User: The target is a bacterial cupin domain-containing protein.

Target sequence: MVVEFRFAEKGAEGKLHHHPHIQSTYVKSGRFEFSVDGEKTIVKAGDSFVIPSNVVHGCVCLEPGELIDSFTPRRDDFLV

Starting nanobody, numbered sequentially along the chain: QVQLQESGGGLVQAGGSLRLSCAVSGSDGSIAELDWYRQAPGKQRELVASLYGDGSTDYADSVKGRFTITRDNAKNTVYLQMNSLKPEDTAVYYCHALLKTLGARLTMEYYWGQGTQVTVSS

Computed backbone of the complex, before any changes:
């Protein structure tokens, strides 16, 4: 399942959470500070990374942009 | 144009109650997540309460048992009921929402409200 996450302004947050789905994130545009398992990294357009199952993660928008997230298995909780 | 508008703030005496509202307008999307944050003068913004699309909730330890987050789908509005207010609850309260749009693709977008002042006097 592929989901497009849009961040319209600096300071918008993907709140820290975890889920059993494996997440692959591609930065389509913008700049973000990601926290993955407590480790912070600055990512920008063209960067990609994988978040393993149930690893705590979140982000803060540093420059407006978009993330493309792929989830395996499908995020059924997004379809209701 | 999507807007989050907070209301219901004000001045209240310690032990009193307020109900904050966050109204979502300008979107055909649904609320996938709505959070209440607060920021006191000279302090970092902190998460207070969350409501998720499946109806589950989460609360900061400092407000558990006193604050309740609820939703009115007919009005596309989320409430924060604040009871037994203390002077340390004094802050600007912000709503933060993730809106979900189902179309040719699944799109999620984050928004902030402008904030509403809550002042609790002793």
């Amino acid at each position: 399942m592929v989901v497009e996450f849009r961040f319209a302004e600096k300071g918008a947050e993907g709140k820290l959470h975890h889920h059993p789905h494996i997440q692959s994130t591609y930065v389509k545009s913008g700049r973000f500070e990601f926290s993955v398992d407590g480790e912070k990294t600055i990512v920008k357009a063209g960067d990609s990374f994988v978040i393993p199952s149930n690893v705590v993660h979140g982000c803060v928008c540093l420059e407006p942009g978009e993330l493309i997230d792929s989830f395996t298995p499908r995020r059924d909780d997004f379809l209701v | 144009q999507v807007q989050l508008q907070e209301s219901g703030g004000g001045l209240v005496q310690a032990g009193g109650s307020l109900r904050l509202s966050c109204a979502v307008s300008g979107s055909d999307g649904s609320i996938a997540e709505l959070d209440w944050y607060r920021q006191a003068p000279g302090k970092q913004r902190e998460l207070v309460a969350s409501l998720y699309g499946d109806g589950s909730t989460d609360y900061a330890d400092s407000v558990k048992g006193r604050f309740t987050i609820t939703r009115d789908n007919a009005k596309n509005t989320v409430y924060l009921q604040m009871n037994s207010l203390k002077p340390e609850d004094t802050a600007v309260y912000y709503c933060h929402a993730l809106l979900k749009t189902l179309g040719a693709r699944l799109t999620m977008e984050y928004y902030w409200g402008q904030g509403t002042q809550v002042t609790v006097s002793s």

The structures and binding effects discussed here may be plausible, but all are computed, not measured.

The binder's Leu106, in CDR3, packs against target Val3 and Phe78 and forms a backbone hydrogen bond with Glu4. What does Leu106Phe do?

Model: It is predicted to be harmless but no help, so the starting design remains the parent, the one each new design is built on and compared with. The ring keeps those contacts and also reaches target Met1. Elsewhere, binder Tyr37 loses its hydrogen bond to target Glu13. There seems to be room at 106 for extra bulk, but no reward for it.

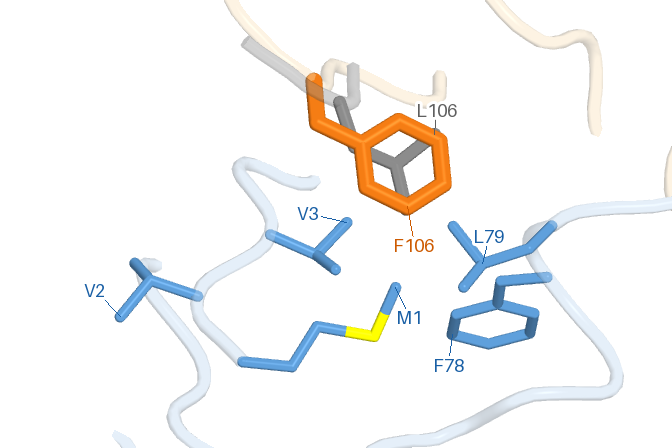
Leu106Phe, with the old side chain in gray, the new one in orange, and target residues including Met1, Val3 and Phe78 in blue. Here and below, any dashes link polar atoms that lie close in one sampled model; only those that persist from model to model count as bonds in the text.

User: Binder Tyr110, also in CDR3, lies against target Phe5, Phe7, Glu13 and Gly14, and its backbone pairs with Arg6. What about Tyr110Arg?

Model: That design ranks worse. The arginine cannot be placed reliably in the model, so its contacts are unknown. Losing an aromatic ring beside two target phenylalanines is one possible cause.

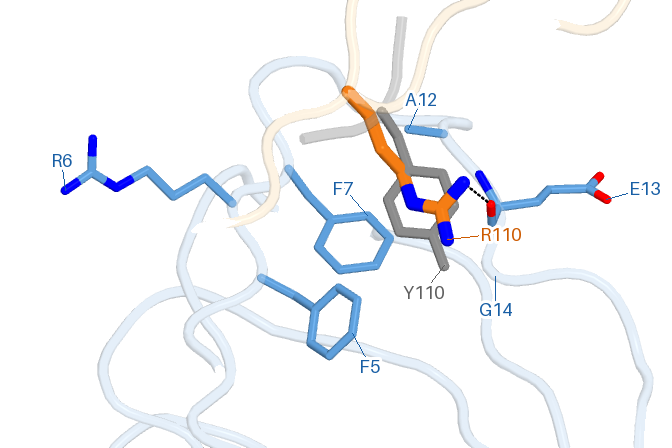
Tyr110Arg, shown with target Phe5, Phe7, Glu13 and Gly14.

User: Suppose the leucine against target Val3 and Phe78 becomes its isomer, with Leu106Ile?

Model: This is predicted to be helpful, and the design becomes the parent. Ile106 keeps target Val3 and the backbone bond to Glu4 while trading Phe78 for Met1, and binder Leu102 now touches target Leu79. Phenylalanine also reaches Met1 without benefit, so a likelier reason is that isoleucine, branched at its beta carbon, favors the extended backbone needed to pair with a target strand.

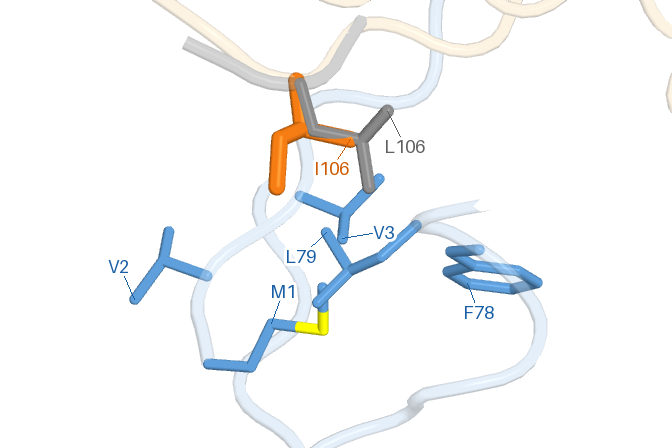
Leu106Ile beside target Met1, Val3, Phe78 and Leu79.

User: Tyr111 in the binder's CDR3 has no consistent contact with the target. How does Tyr111Lys fare?

Model: It ranks about level with the parent and is not kept. The lysine only grazes target Glu9, probably too little for the opposite charges to matter.

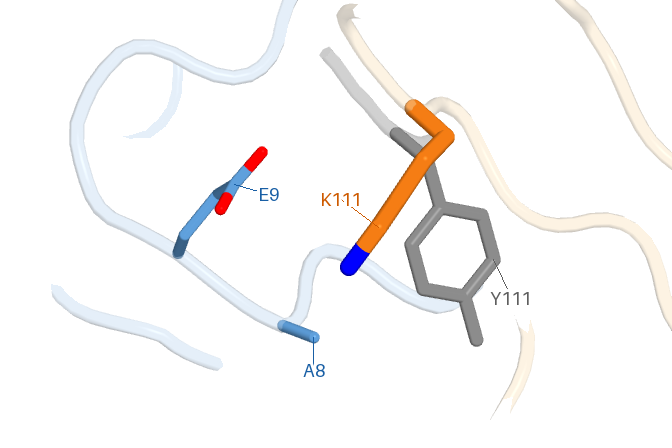
Tyr111Lys near target Ala8 and Glu9.

User: Binder Thr107 rests against target Arg6. What comes of Thr107Val?

Model: The design ranks better, and Val107 is carried forward with Ile106. Valine packs against target Glu4 as well as Arg6. It keeps threonine's branched shape but has a methyl in place of the hydroxyl, which may better suit the hydrocarbon stems of those two charged side chains.

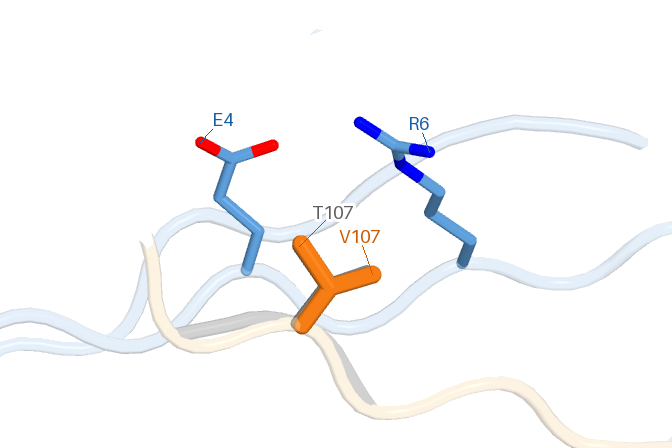
Thr107Val with target Glu4 and Arg6.

User: What if Tyr110Phe removes the hydroxyl from the ring that sits on target Phe5, Phe7, Glu13 and Gly14?

Model: The substitution is predicted to be harmless, with no gain, so the parent keeps tyrosine. Phenylalanine retains all that packing and the backbone bond to target Arg6, suggesting that the hydroxyl contributes little.

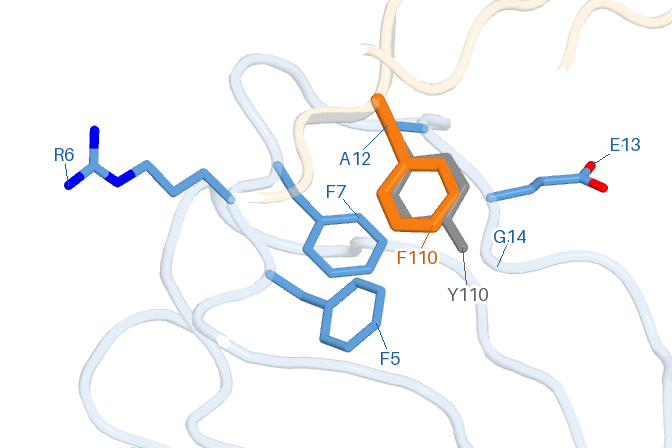
Tyr110Phe among target Phe5, Phe7, Glu13 and Gly14.

User: In CDR3, binder Arg105 packs against target Glu4 and forms a salt bridge with it, but also lies near the like charge of target Arg6. How does Arg105Tyr compare?

Model: It ranks worse than the parent. Tyrosine still touches Glu4, with a hydrogen bond replacing the salt bridge, while binder Val107 loses its contact with that residue. The charge pair appears to be worth more than relief from the nearby repulsion.

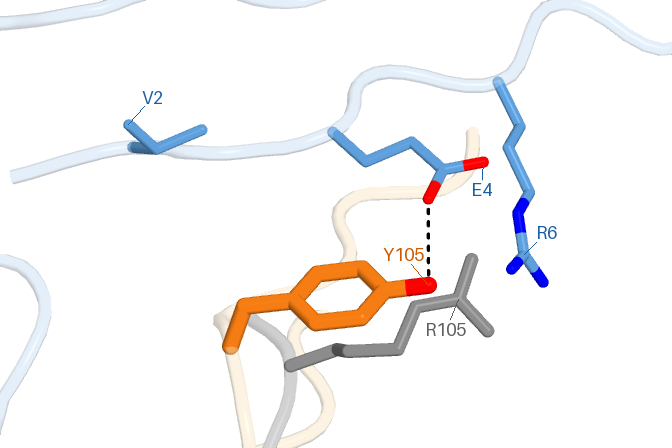
Arg105Tyr alongside target Val2, Glu4 and Arg6.

User: Tyr110Trp enlarges the binder ring that covers target Phe5, Phe7, Glu13 and Gly14. How does that design rank?

Model: About the same as the parent, so tyrosine stays. Tryptophan keeps target Phe7, Glu13 and the backbone bond to Arg6, but no longer touches Phe5 or Gly14. Binder His96 gains contact with target Ala12, while binder Tyr52 loses its hydrogen bond to target Lys15. The site seems to accept a larger aromatic ring without profiting from it.

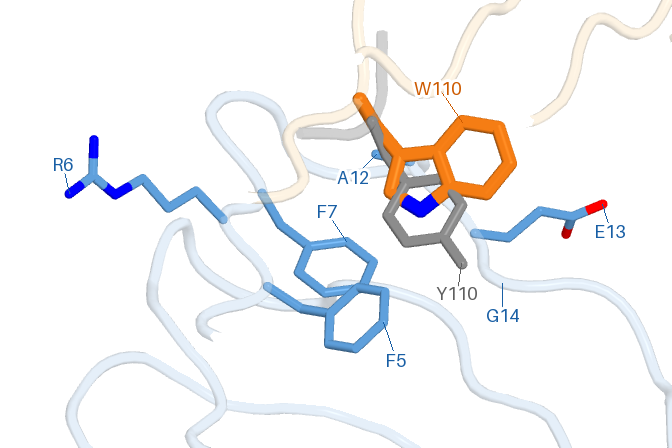
Tyr110Trp with target Phe5, Phe7, Glu13 and Gly14.

User: Binder Glu109 leans on target Arg6. What is the effect of Glu109Arg?

Model: Reversing the charge is predicted to be harmful. The new arginine still packs against Arg6, but this brings two positive charges together, and their repulsion is the likely cost.

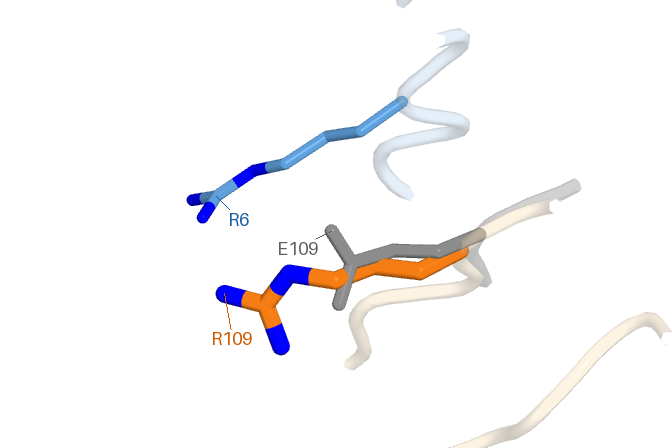
Glu109Arg next to target Arg6.

User: The parent's Ile106 touches target Met1 and Val3 and pairs with the backbone of Glu4. What happens with Ile106Glu?

Model: This design ranks far worse. Glutamate keeps the same contacts, although binder Val107 loses target Glu4. The likely trouble is chemical: a carboxylate against methionine and valine gives up some of its surrounding water and gets little in return.

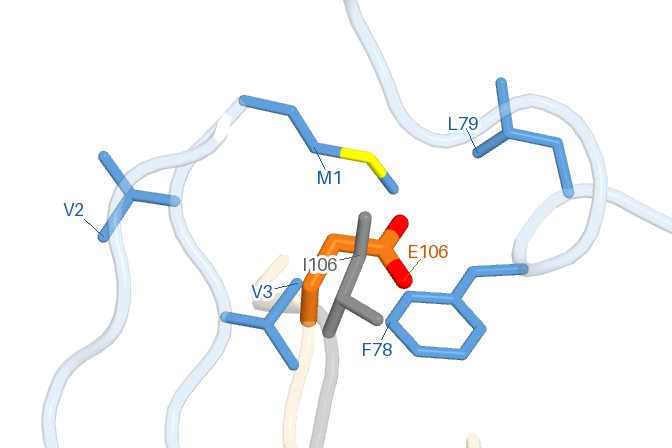
Ile106Glu with target Met1, Val3 and Phe78.

User: And Tyr110Asn, at the ring that contacts target Phe5, Phe7, Glu13 and Gly14?

Model: It is predicted to be harmful. Asparagine keeps the backbone bond to target Arg6 but none of the packing, presumably because it is too small and polar to cover that surface. A new salt bridge between binder Glu109 and target Arg6 does not make up the difference.

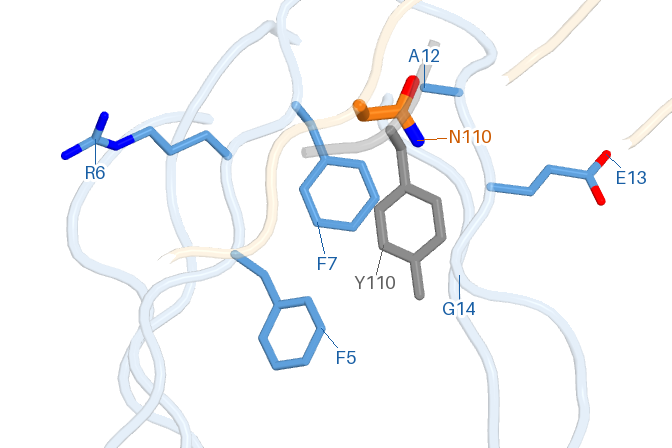
Tyr110Asn near target Phe5, Arg6, Phe7 and Glu13.

User: Lys100 in the binder's CDR3 hydrogen bonds to the backbone of target Val80. Where does Lys100Gln rank?

Model: Worse, so lysine stays. Glutamine bonds to the backbone of target Phe78 instead. A long, positively charged side chain may suit the exposed backbone oxygens at the end of this short helix better than a neutral amide does.

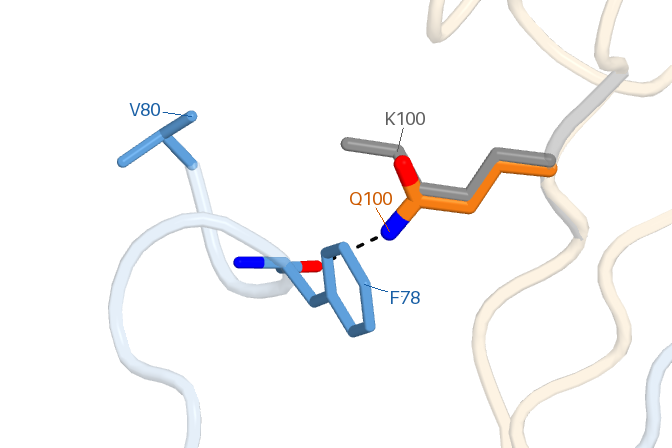
Lys100Gln beside target Phe78 and Val80.

User: Binder Ala32, in CDR1, makes no lasting contact with the target. What does Ala32Phe change?

Model: It is predicted to be helpful and joins the parent. The ring reaches target Asp77 and Phe78, and binder Leu98 gains contact with target Phe5. Target Lys15 loses its salt bridge with binder Glu33 and its hydrogen bond with binder Tyr52, so the added packing seems to outweigh those polar links.

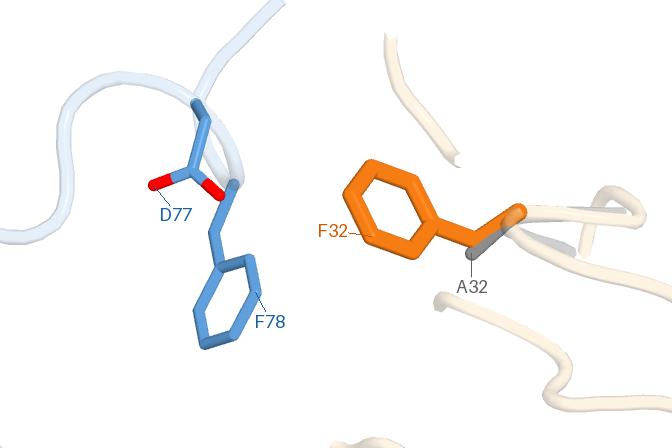
Ala32Phe with target Asp77 and Phe78.

User: At the base of CDR3, binder His96 touches target Glu13 and hydrogen bonds to its backbone. What about His96Leu?

Model: The design ranks better and becomes the parent. Leucine packs against target Ala12 instead, binder Tyr110 also reaches Ala12, binder Tyr52 touches target Lys15, and binder Trp112 bonds to the backbone of target Lys10. Some contacts go, including binder Arg45's salt bridge with target Glu13 and binder Phe32's contact with target Asp77. Nonpolar packing around Ala12 may explain the gain, though so many shifts leave the cause uncertain.

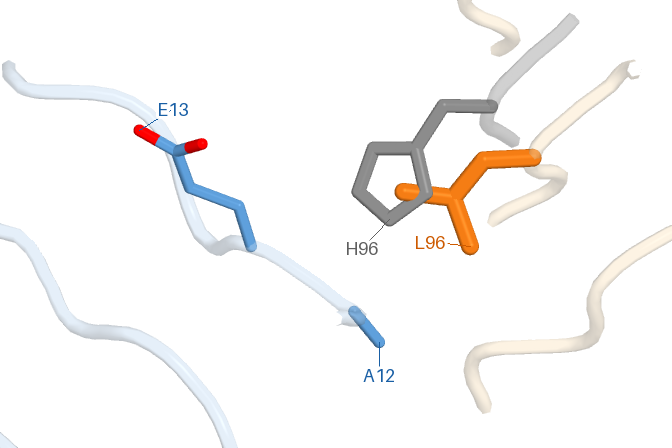
His96Leu next to target Ala12 and Glu13.

User: In this parent, Tyr111 rests on target Ala8. Does Tyr111Phe make a difference?

Model: The ranking is essentially unchanged, and tyrosine stays. Phenylalanine touches Ala8 too, so the hydroxyl seems dispensable, although binder Trp112 loses its bond to target Lys10.

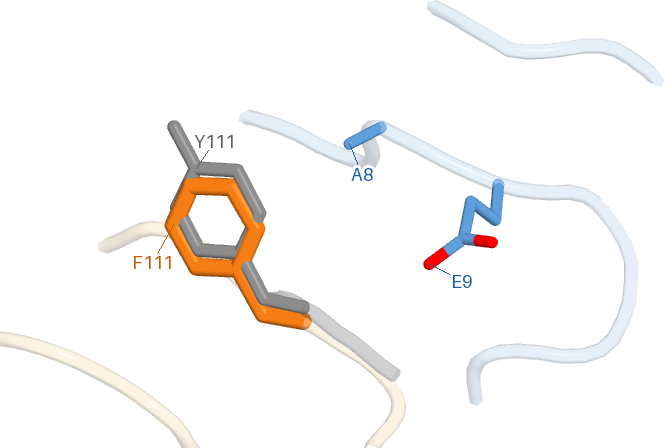
Tyr111Phe beside target Ala8 and Glu9.

User: Binder Tyr110 now packs against target Phe7, Ala12 and Glu13, with backbone bonds to Arg6 and Ala8. What does Tyr110Arg do in this setting?

Model: It is predicted to be very harmful. Arginine keeps target Phe7, Glu13 and the bond to Arg6, and adds a hydrogen bond to the Glu13 backbone, but it loses Ala12 and the bond to Ala8. Binder Met108 also loses target Val3, and binder Trp112 its bond to target Lys10. A flexible, charged chain seems a poor stand-in for the ring.

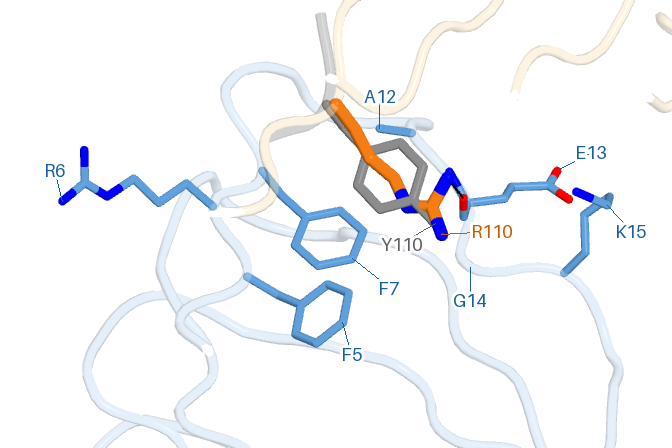
Tyr110Arg among target Arg6, Phe7, Ala12 and Glu13.

User: Which design ranks best overall?

Model: The one carrying Ala32Phe/His96Leu/Leu106Ile/Thr107Val. It ranks far better than the start, and its interface is predicted with confidence.

Its sequence is: QVQLQESGGGLVQAGGSLRLSCAVSGSDGSIFELDWYRQAPGKQRELVASLYGDGSTDYADSVKGRFTITRDNAKNTVYLQMNSLKPEDTAVYYCLALLKTLGARIVMEYYWGQGTQVTVSS

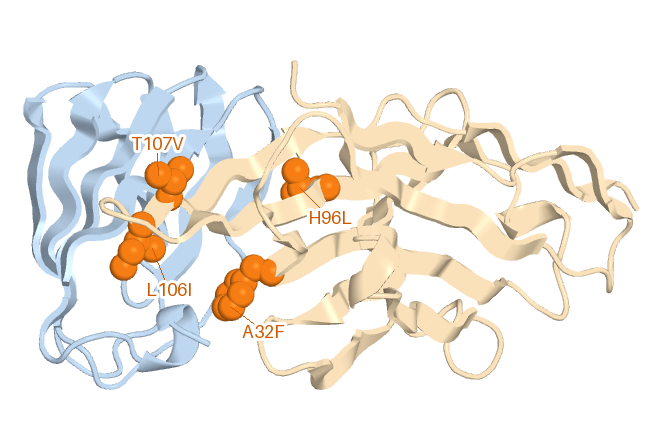
The final complex, with the target in pale blue, the binder in pale orange and the side chains that differ from the start as orange spheres.

User: What does this target want from a binder?

Model: The predictions favor a CDR3 that pairs with the target's first strand, through backbone bonds from binder positions 106, 108 and 110 to target Glu4, Arg6 and Ala8. They prefer branched, nonpolar side chains at 106 and 107 and an aromatic ring at 110. Binder Met108 covers target Val3, Phe5 and Phe78, though no substitution tests it.

Around that strand, they favor leucine at binder position 96 against target Ala12, and phenylalanine at 32 against target Phe78. Positive charge is preferred where it has a partner: binder Arg105 with target Glu4, and binder Lys100 with the backbone of target Phe78 and Val80. They disfavor making either of those neutral, placing a negative charge at binder position 106, setting a positive charge at 109 beside target Arg6, and replacing the ring at 110 with a small polar or charged side chain.